# Side-chain replacements in a nanobody against a bacterial KTSC domain

The target was a KTSC domain-containing protein from Bacteria. The binding site comprised its N-terminal loop region and neighbouring strands and loops, and the binder was a 113-residue nanobody.

Target sequence: MQPYGNRSGISGVVAYEIGEDFVRAQFDGGETYRYSKKGVGARHLAELKRLAKLGEGLSTYISQHPEVRHGYDRDDPPG

Starting nanobody: DVQLVESGGGLVQPGGSLRLSCAASESLANIKVMAWYRQGPGEQRELVAVILRSGTAFYADSVKGRFTISRDNAKNMVYLLMSNLRPEDTAVYYCNRNNKGPWGQGTQVTVSS

Backbone model:
Amino acid sequence: MQPYGNRSGISGVVAYEIGEDFVRAQFDGGETYRYSKKGVGARHLAELKRLAKLGEGLSTYISQHPEVRHGYDRDDPPG
Amino acid sequence: DVQLVESGGGLVQPGGSLRLSCAASESLANIKVMAWYRQGPGEQRELVAVILRSGTAFYADSVKGRFTISRDNAKNMVYLLMSNLRPEDTAVYYCNRNNKGPWGQGTQVTVSS
């Protein structure tokens, strides 16, 4: 996983992993969530990848889009 | 506010090693994430490594396999062990609470032959 830039200074995201059809986010409490094309759709996945690399807005995007927030993969349970 | 004082920088030849230290004015036990950053001449500050309270660490690709971040919560210290140093590692190095709160003055690392 790569360190998340946290440009805002207030995000709970600390690291991310980008795969072919997914983004995994690591939170400062130890939890991880995987967002796949199947779970959130291609448009949301593309934006999640962009925001992860940018280091800003990732957790805000997730919270502002309920279909993303609730669309994480259940077969990769948060930690 | 937590005050952070970086030390351990210096002039080193390519291939050399240094250990940077970060002393915190308050207990690190309640601080979830500590990180090291660096800023080269004319460059933006770059995230190098992060470490959770548990000791789990993540590294930028540019330093993975060469740098090791660690923390000693009892002694309120964060460390960055740098090995196989290269000229592109030349920068002022800072520790911080995951880009939050006040920054210290940093410690200069210069890698030159």
């Amino acid at each position: 996983m790569q360190p998340y830039g946290n440009r805002s200074g207030i995000s709970g995201v600390v690291a991310y992993e980008i795969g072919e059809d997914f983004v995994r986010a690591q939170f400062d409490g130890g939890e991880t969530y995987r967002y796949s094309k199947k779970g959130v759709g291609a448009r949301h996945l593309a934006e999640l990848k962009r925001l992860a690399k940018l280091g800003e807005g990732l957790s805000t995007y997730i919270s502002q889009h309920p279909e993303v927030r609730h669309g994480y993969d259940r077969d990769d349970p948060p930690g | 506010d937590v005050q952070l004082v970086e030390s351990g920088g210096g002039l080193v030849q390519p291939g050399g090693s240094l250990r940077l230290s970060c002393a915190a004015s308050e207990s690190l036990a309640n601080i979830k994430v500590m990180a090291w950053y660096r800023q080269g001449p004319g460059e933006q500050r770059e995230l190098v490594a992060v470490i959770l309270r548990s000791g789990t660490a993540f590294y930028a690709d540019s330093v993975k396999g060469r740098f090791t971040i660690s923390r000693d919560n009892a002694k309120n210290m964060v460390y960055l062990l740098m090995s196989n140093l290269r000229p592109e590692d030349t920068a002022v190095y800072y520790c911080n609470r995951n880009n939050k709160g006040p920054w210290g003055q940093g410690t200069q690392v210069t890698v030159s032959s």

All structures and binding effects described here came from computational prediction, not from laboratory measurement. Residues are numbered sequentially along each chain, without an antibody numbering scheme.

In the starting model, the nanobody's CDR1 residues Lys32 and Val33 lay against target Asp28 and Val14, respectively. In CDR2, Leu52 also met target Val14, while Phe58 covered target Met1, Ala15 and Gln26. Framework Leu47 and CDR2 Val50 rested on target Pro3, and framework Asp61 hydrogen-bonded to target Gln2. In CDR3, Asn98 bonded to target Asn6, and Asn99 to the backbone of target Asn6 and Arg7. This design was the first lead, and each candidate was made from and compared with the current lead.

## 1. p.Leu52Asn + p.Phe58Met + p.Tyr59Lys

Predicted binding was greatly reduced by these CDR2 replacements, and no reliable complex emerged. Polar asparagine may have been a poor substitute for leucine against target Val14, but the simultaneous loss of two aromatic rings obscured the cause.

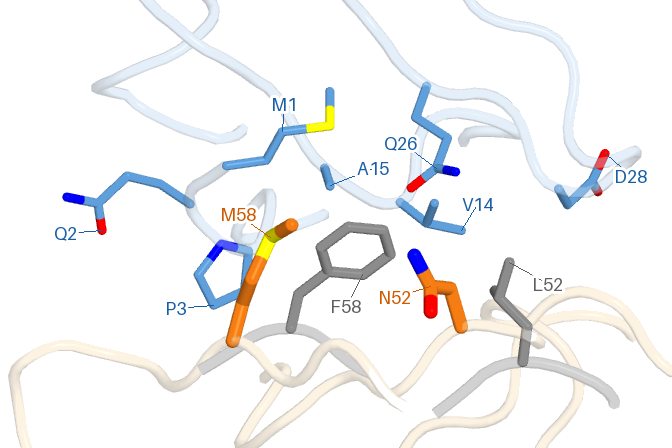
Replacements p.Phe58Met and p.Leu52Asn near target Met1, Val14, Ala15 and Gln26, with old side chains gray, new ones orange and target residues blue. These views use one predicted model apiece and draw its polar contacts as dashes; some don't hold up in repeat predictions, and the text doesn't count them.

## 2. p.Leu52Tyr + p.Phe58Leu + p.Tyr59Phe

This candidate underperformed severely in silico, with its placement uncertain. Tyrosine added bulk where Leu52 had met target Val14, and leucine offered less surface than Phe58 to target Met1, Ala15 and Gln26. Either could have spoiled the fit.

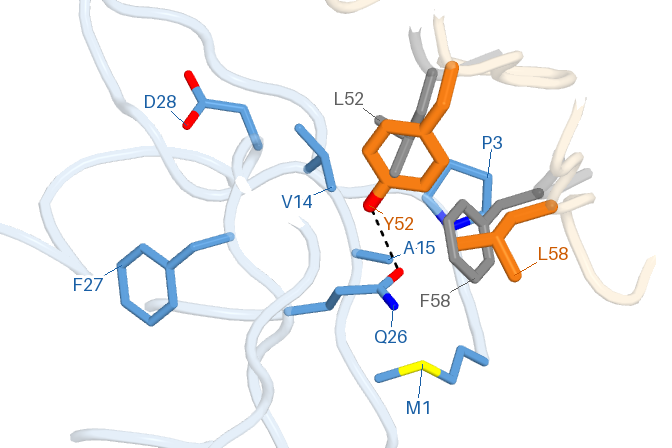
Replacements p.Phe58Leu and p.Leu52Tyr beside target Met1, Val14, Ala15 and Gln26.

## 3. p.Asn98His

The modelled interaction got stronger with this CDR3 replacement. Like asparagine, His98 contacted target Asn6 and bonded to it through its own backbone. It also hydrogen-bonded to the backbone of target Tyr4 and leaned on target Val14. The imidazole ring, offering both polar atoms and a flat face, apparently suited this junction of loop and strand. The candidate became the current lead.

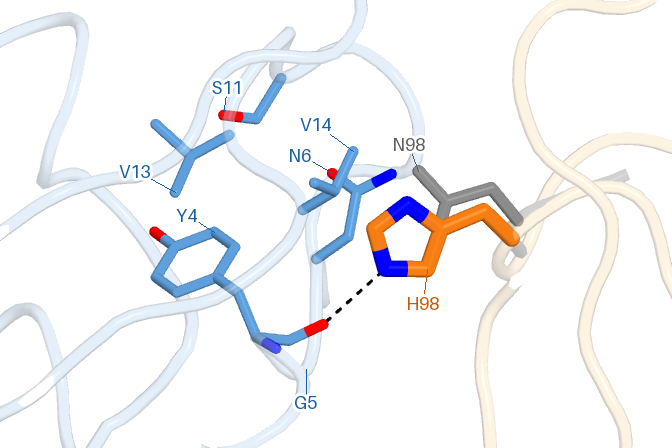
Replacement p.Asn98His among target Tyr4, Asn6 and Val14.

## 4. p.Lys32Leu + p.Phe58Ile + p.Asn99Asp

These replacements, one in each CDR, were expected to reduce affinity sharply and gave no dependable pose. They removed the positive charge beside target Asp28 and the ring over target Ala15. Aspartate also lacks the amide donor that Asn99 may have presented to the target backbone.

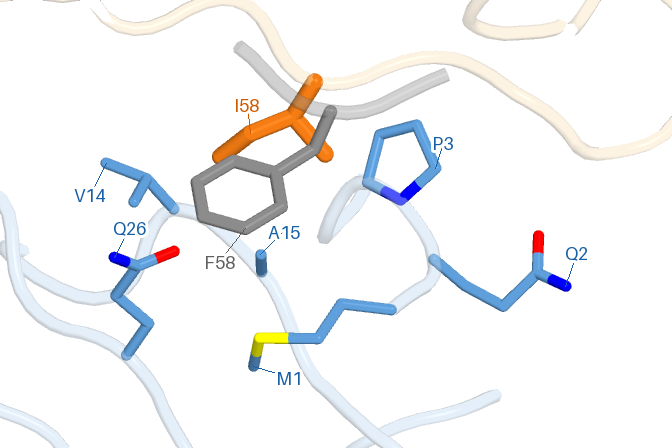
Replacement p.Phe58Ile facing target Met1, Ala15 and Gln26.

## 5. p.Phe58Tyr + p.His98Asn + p.Lys100Arg

Predicted binding was reduced. Tyr58 added a hydrogen bond to target Gln26 and contact with target Pro3, Arg100 in CDR3 bonded to the backbone of target Gly9 and Ser11, and Lys32 formed a salt bridge with target Asp28. However, reverting His98 removed its contacts with target Tyr4 and Val14, a loss that probably outweighed the gains.

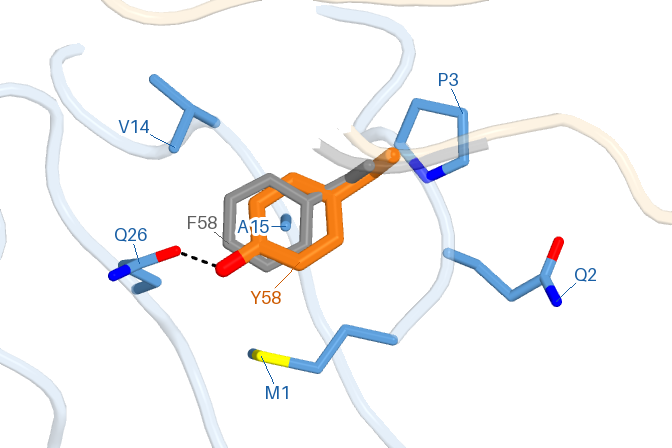
Replacement p.Phe58Tyr with target Met1, Pro3, Ala15 and Gln26.

## 6. p.Lys32Leu + p.Val33Ala + p.Asn99Lys

The modelled interaction got much weaker. Leu32 still lay against target Asp28, but the smaller Ala33 only grazed target Val14, and Val50 left target Pro3. Lys99 traded the backbone bonds to target Asn6 and Arg7 for contact with target Ile10 and Ser11 and a salt bridge with Asp28. Neither that charge pair nor new backbone bonds from Lys100 appeared to compensate.

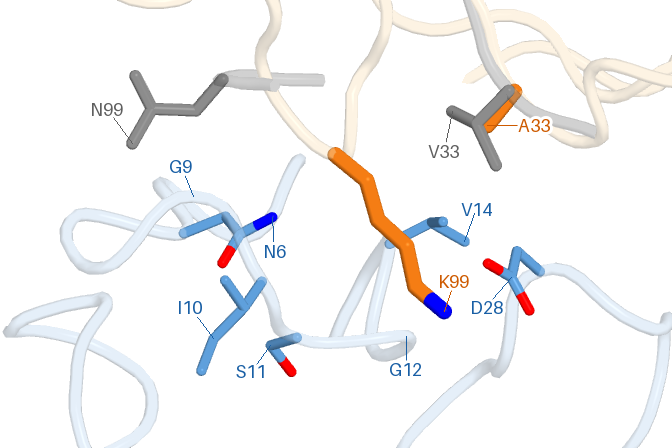
Replacements p.Asn99Lys and p.Val33Ala near target Asn6, Ile10, Val14 and Asp28, with the old binder superimposed on the new pose.

## 7. p.Ala29Tyr + p.Thr56Asp + p.Phe58Asn

This candidate outperformed the current lead in silico. Asn58 kept contact with target Met1 and Ala15 and hydrogen-bonded to target Gln26, a plausible pairing of two amides. Asp56 in CDR2 brushed the same glutamine, whereas Tyr29 in CDR1 made no consistent contact. Target Asp28 gained a salt bridge with Lys32 and packing from Val33 and Leu52. Individual contributions could not be separated, and all three replacements were carried forward.

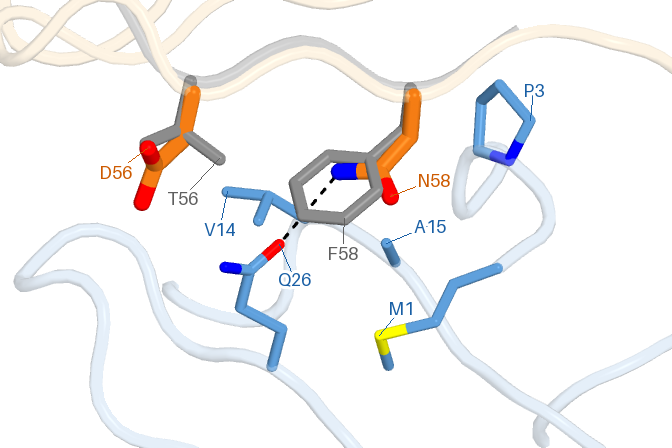
Replacements p.Phe58Asn and p.Thr56Asp near target Met1, Ala15 and Gln26.

## 8. p.Leu52His + p.Asn58Thr + p.Asn99Ile

A large drop in affinity was predicted, without a trustworthy binding geometry. Isoleucine could not reproduce the side-chain bonds of Asn99 to the target loop. Threonine may also have been too short to reach target Gln26, and histidine made the contact with target Val14 more polar.

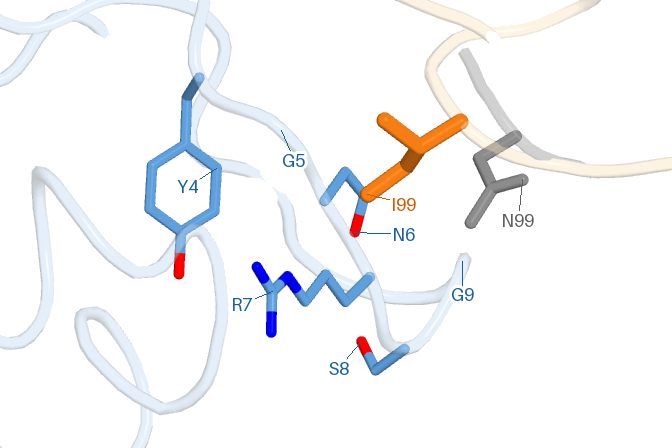
Replacement p.Asn99Ile by target Asn6 and Arg7, with the variant superimposed on the earlier design's pose.

## 9. p.Val33Lys + p.Asn99Tyr + p.Lys100Ser

Predicted binding fell steeply, and the pose was unresolved. Lysine put a charge where Val33 had met hydrophobic target Val14, while tyrosine placed a large ring where Asn99 had bonded to the target backbone. Both were plausible liabilities, as was shortening the side chain that had touched target Gly9.

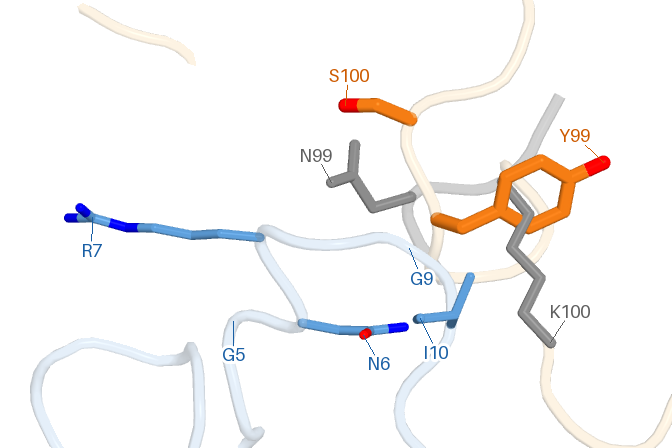
Replacements p.Asn99Tyr and p.Lys100Ser along target Asn6, Arg7 and Gly9, with the variant overlaid on the earlier design's pose.

## 10. p.Asp56Gly + p.Tyr59Trp + p.Asn99Tyr

In silico, this candidate underperformed by a wide margin and could not be placed reliably. Asp56 and Tyr59 had touched the target only lightly, so losing the bonds from Asn99 to target Asn6 and Arg7 was the likelier, though unproven, cause.

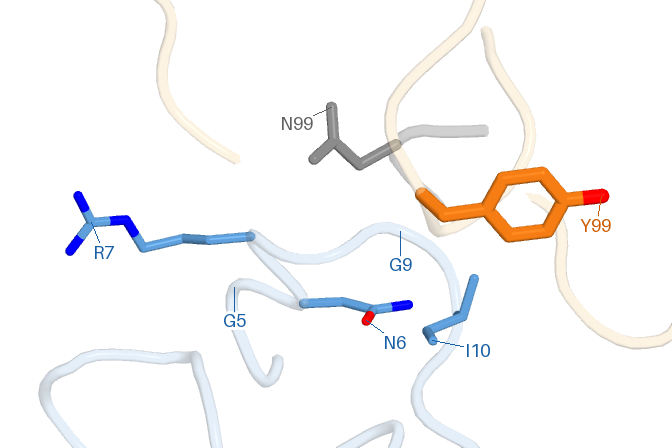
Replacement p.Asn99Tyr next to target Asn6 and Arg7.

## 11. p.Lys100Arg

Predicted binding was essentially unchanged. Arginine preserved the positive charge and only skimmed target Gly9, against which lysine had rested. The current lead was retained.

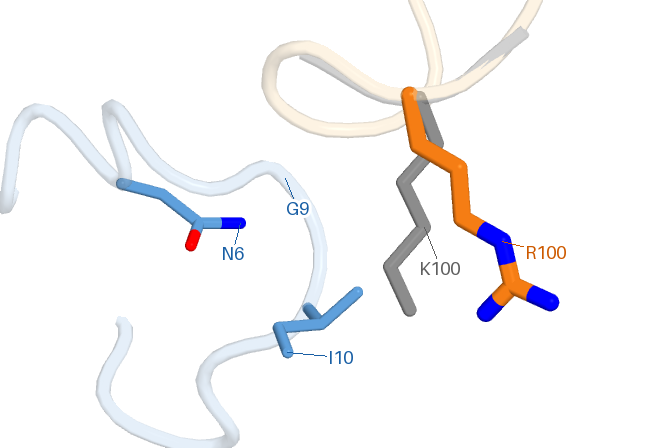
Replacement p.Lys100Arg near target Asn6, Gly9 and Ile10.

## 12. p.Leu52Ser + p.Asn58Gly + p.Tyr59Arg

The modelled interaction became far weaker, and no credible complex was obtained. Serine and glycine removed most of the side-chain material that had met target Val14, Ala15 and Gln26, probably leaving CDR2 little hold on the strands.

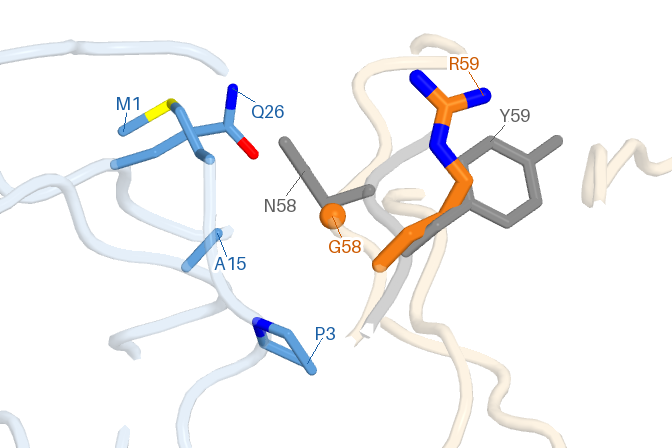
Replacements p.Asn58Gly and p.Tyr59Arg near target Met1, Pro3, Ala15 and Gln26.

## 13. p.Leu52Pro

This single replacement was expected to reduce affinity substantially. Pro52 still touched target Val14, as Val50 now did, but no longer reached target Asp28. That aspartate also lost its salt bridge with Lys32 and its contact with Val33. Proline's short, constrained ring may have disturbed the surrounding loops as well as shrinking the contact.

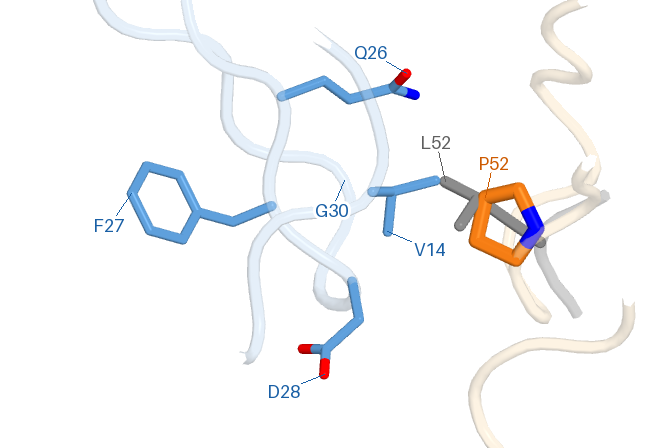
Replacement p.Leu52Pro between target Val14 and Asp28.

## 14. p.Lys32Arg + p.Val50Phe + p.Lys100Tyr

Predicted binding deteriorated greatly, leaving the orientation uncertain. Arginine kept the charge that had paired with target Asp28. Phenylalanine may have been too large for the space Val50 occupied against target Pro3, although the new ring near target Gly9 could also have contributed.

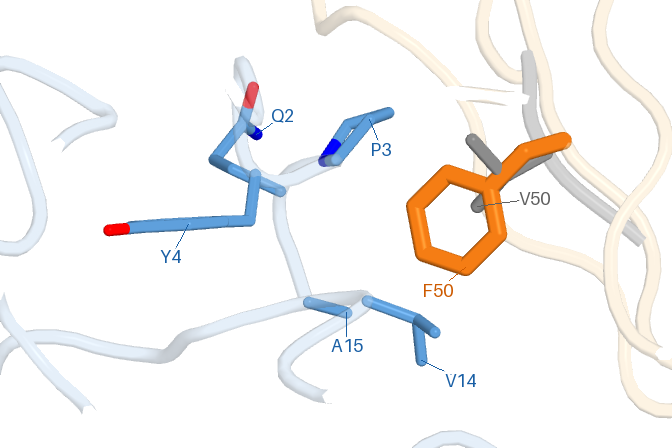
Replacement p.Val50Phe near target Pro3 and Val14, with the variant superimposed on the earlier design's pose.

## 15. p.Asp56Thr + p.Asn58Phe + p.His98Asn

These reversions strongly underperformed the current lead in silico. Phe58 covered target Gln26 without a hydrogen bond, Thr56 made no consistent contact, and Asn98 lacked the links to target Tyr4 and Val14. Only Tyr29 distinguished this candidate from the start, suggesting that it could not sustain the earlier gains alone.

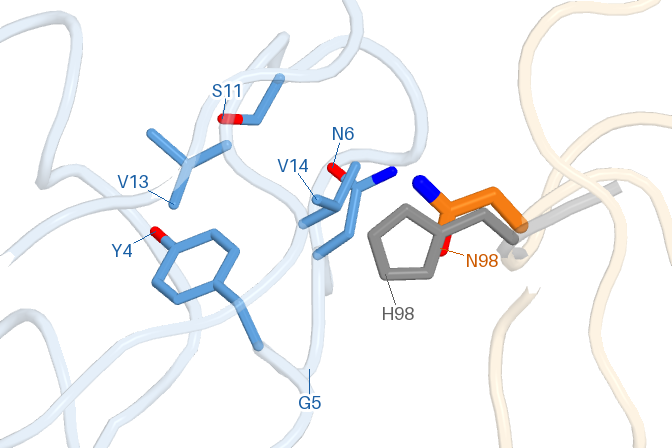
Replacement p.His98Asn beside target Tyr4, Asn6 and Val14.

## 16. p.Tyr59Ile + p.Asn99Gly + p.Lys100Asn

The modelled interaction weakened considerably. Ile59 and Asn100 roughly preserved their predecessors' contacts, but Gly99 lost the backbone bonds to target Asn6 and Arg7, which seemed the main cost. The salt bridge from Lys32 to target Asp28 also disappeared. An added bond from His98 to target Asn6 and packing of Asp61 against target Gln2 did not offset the losses.

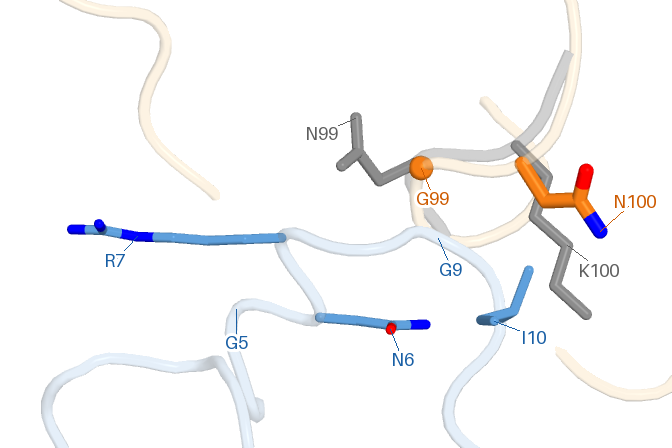
Replacements p.Asn99Gly and p.Lys100Asn along target Asn6, Arg7 and Gly9.

## 17. p.Leu52Gly + p.Asn58Gly + p.Tyr59His

Affinity was expected to fall sharply, and no pose was well supported. The glycines eliminated the side chains that had contacted target Val14 and bonded to target Gln26, and may also have made CDR2 more flexible.

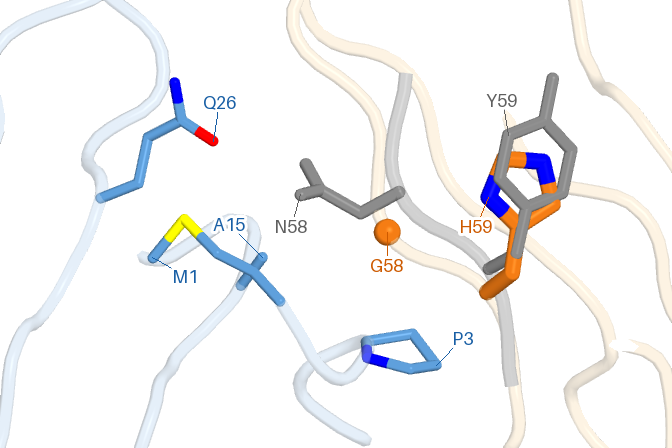
Replacements p.Asn58Gly and p.Tyr59His facing target Met1, Pro3, Ala15 and Gln26.

## 18. p.Ala57Pro + p.Tyr59Ile + p.Lys100Arg

Predicted binding was improved. Arg100 lay against target Gly9 and hydrogen-bonded to its backbone. In CDR2, Pro57 made no consistent contact and Ile59 remained peripheral, but framework Ala60 and Asp61 gained packing against target Pro3 and Gln2. The Lys32 salt bridge and the contact of Asn58 with target Met1 were lost. Since p.Lys100Arg alone had been neutral, the gain probably depended on the CDR2 replacements, perhaps through a change in backbone shape. All three entered the current lead.

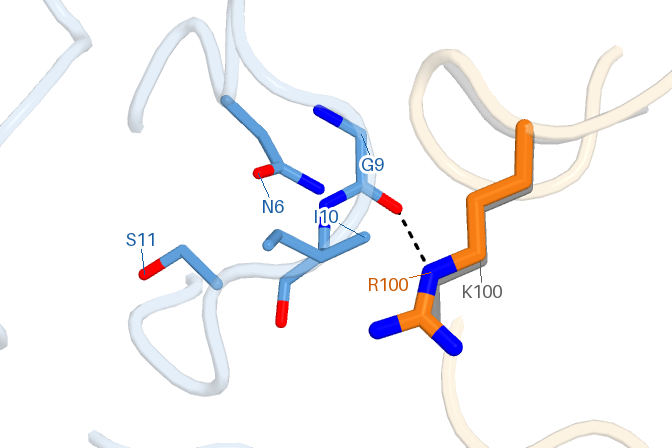
Replacement p.Lys100Arg alongside target Gly9, Ile10 and Ser11.

## 19. p.Asn58Gln

The modelled interaction got weaker. The longer amide kept the bond to target Gln26 and the contact with target Ala15, and also reached target Met1. The contacts therefore did not explain the decline.

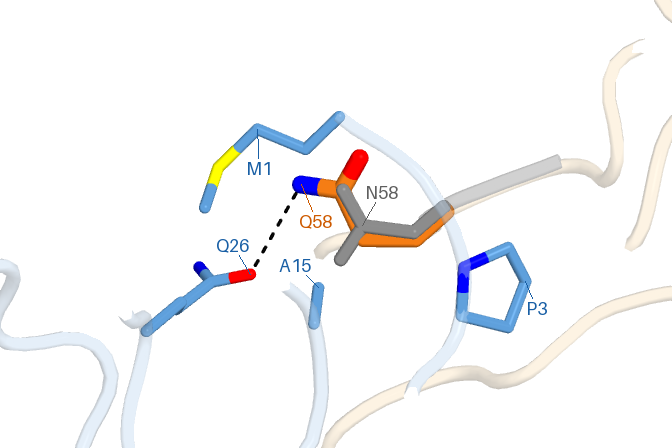
Replacement p.Asn58Gln near target Met1, Ala15 and Gln26.

## Final design and interface preferences

Candidate 18 was the best overall, with a confidently modelled interface and far better predicted binding than the start. It carried p.Ala29Tyr + p.Thr56Asp + p.Ala57Pro + p.Phe58Asn + p.Tyr59Ile + p.Asn98His + p.Lys100Arg.

Final nanobody: DVQLVESGGGLVQPGGSLRLSCAASESLYNIKVMAWYRQGPGEQRELVAVILRSGDPNIADSVKGRFTISRDNAKNMVYLLMSNLRPEDTAVYYCNRHNRGPWGQGTQVTVSS

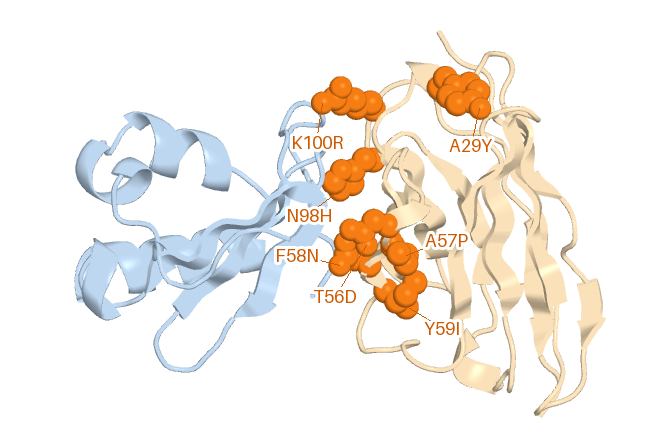
The final complex, with the target pale blue, the binder pale orange and side chains that differ from the start as orange spheres.

Along the target's N-terminal loop, the predictions favored hydrogen bonding to the backbone. His98, the only isolated improvement, linked target Tyr4, Asn6 and Val14. Asn99 held target Asn6 and Arg7, and every candidate replacing it fared much worse, although always with other changes. Arg100 reached target Gly9 but offered no benefit alone.

Against target Val14 and Pro3, the predictions favored modest aliphatic side chains: Val33 and Leu52 at the former, and Leu47, Val50 and Ala60 at the latter. Target Gln26 was best served by short polar partners, with both Asp56 and Asn58 bonding to it in the final model, while Asp61 bonded to target Gln2. Lys32 stayed against target Asp28, but a salt bridge there was dispensable.

The predictions argued against proline at binder position 52 and glutamine at 58. Combined replacements also cautioned, less directly, against other substitutes for Leu52, removal of the side chain at 58, added bulk at 50, and loss of Val33, His98 or Asn99.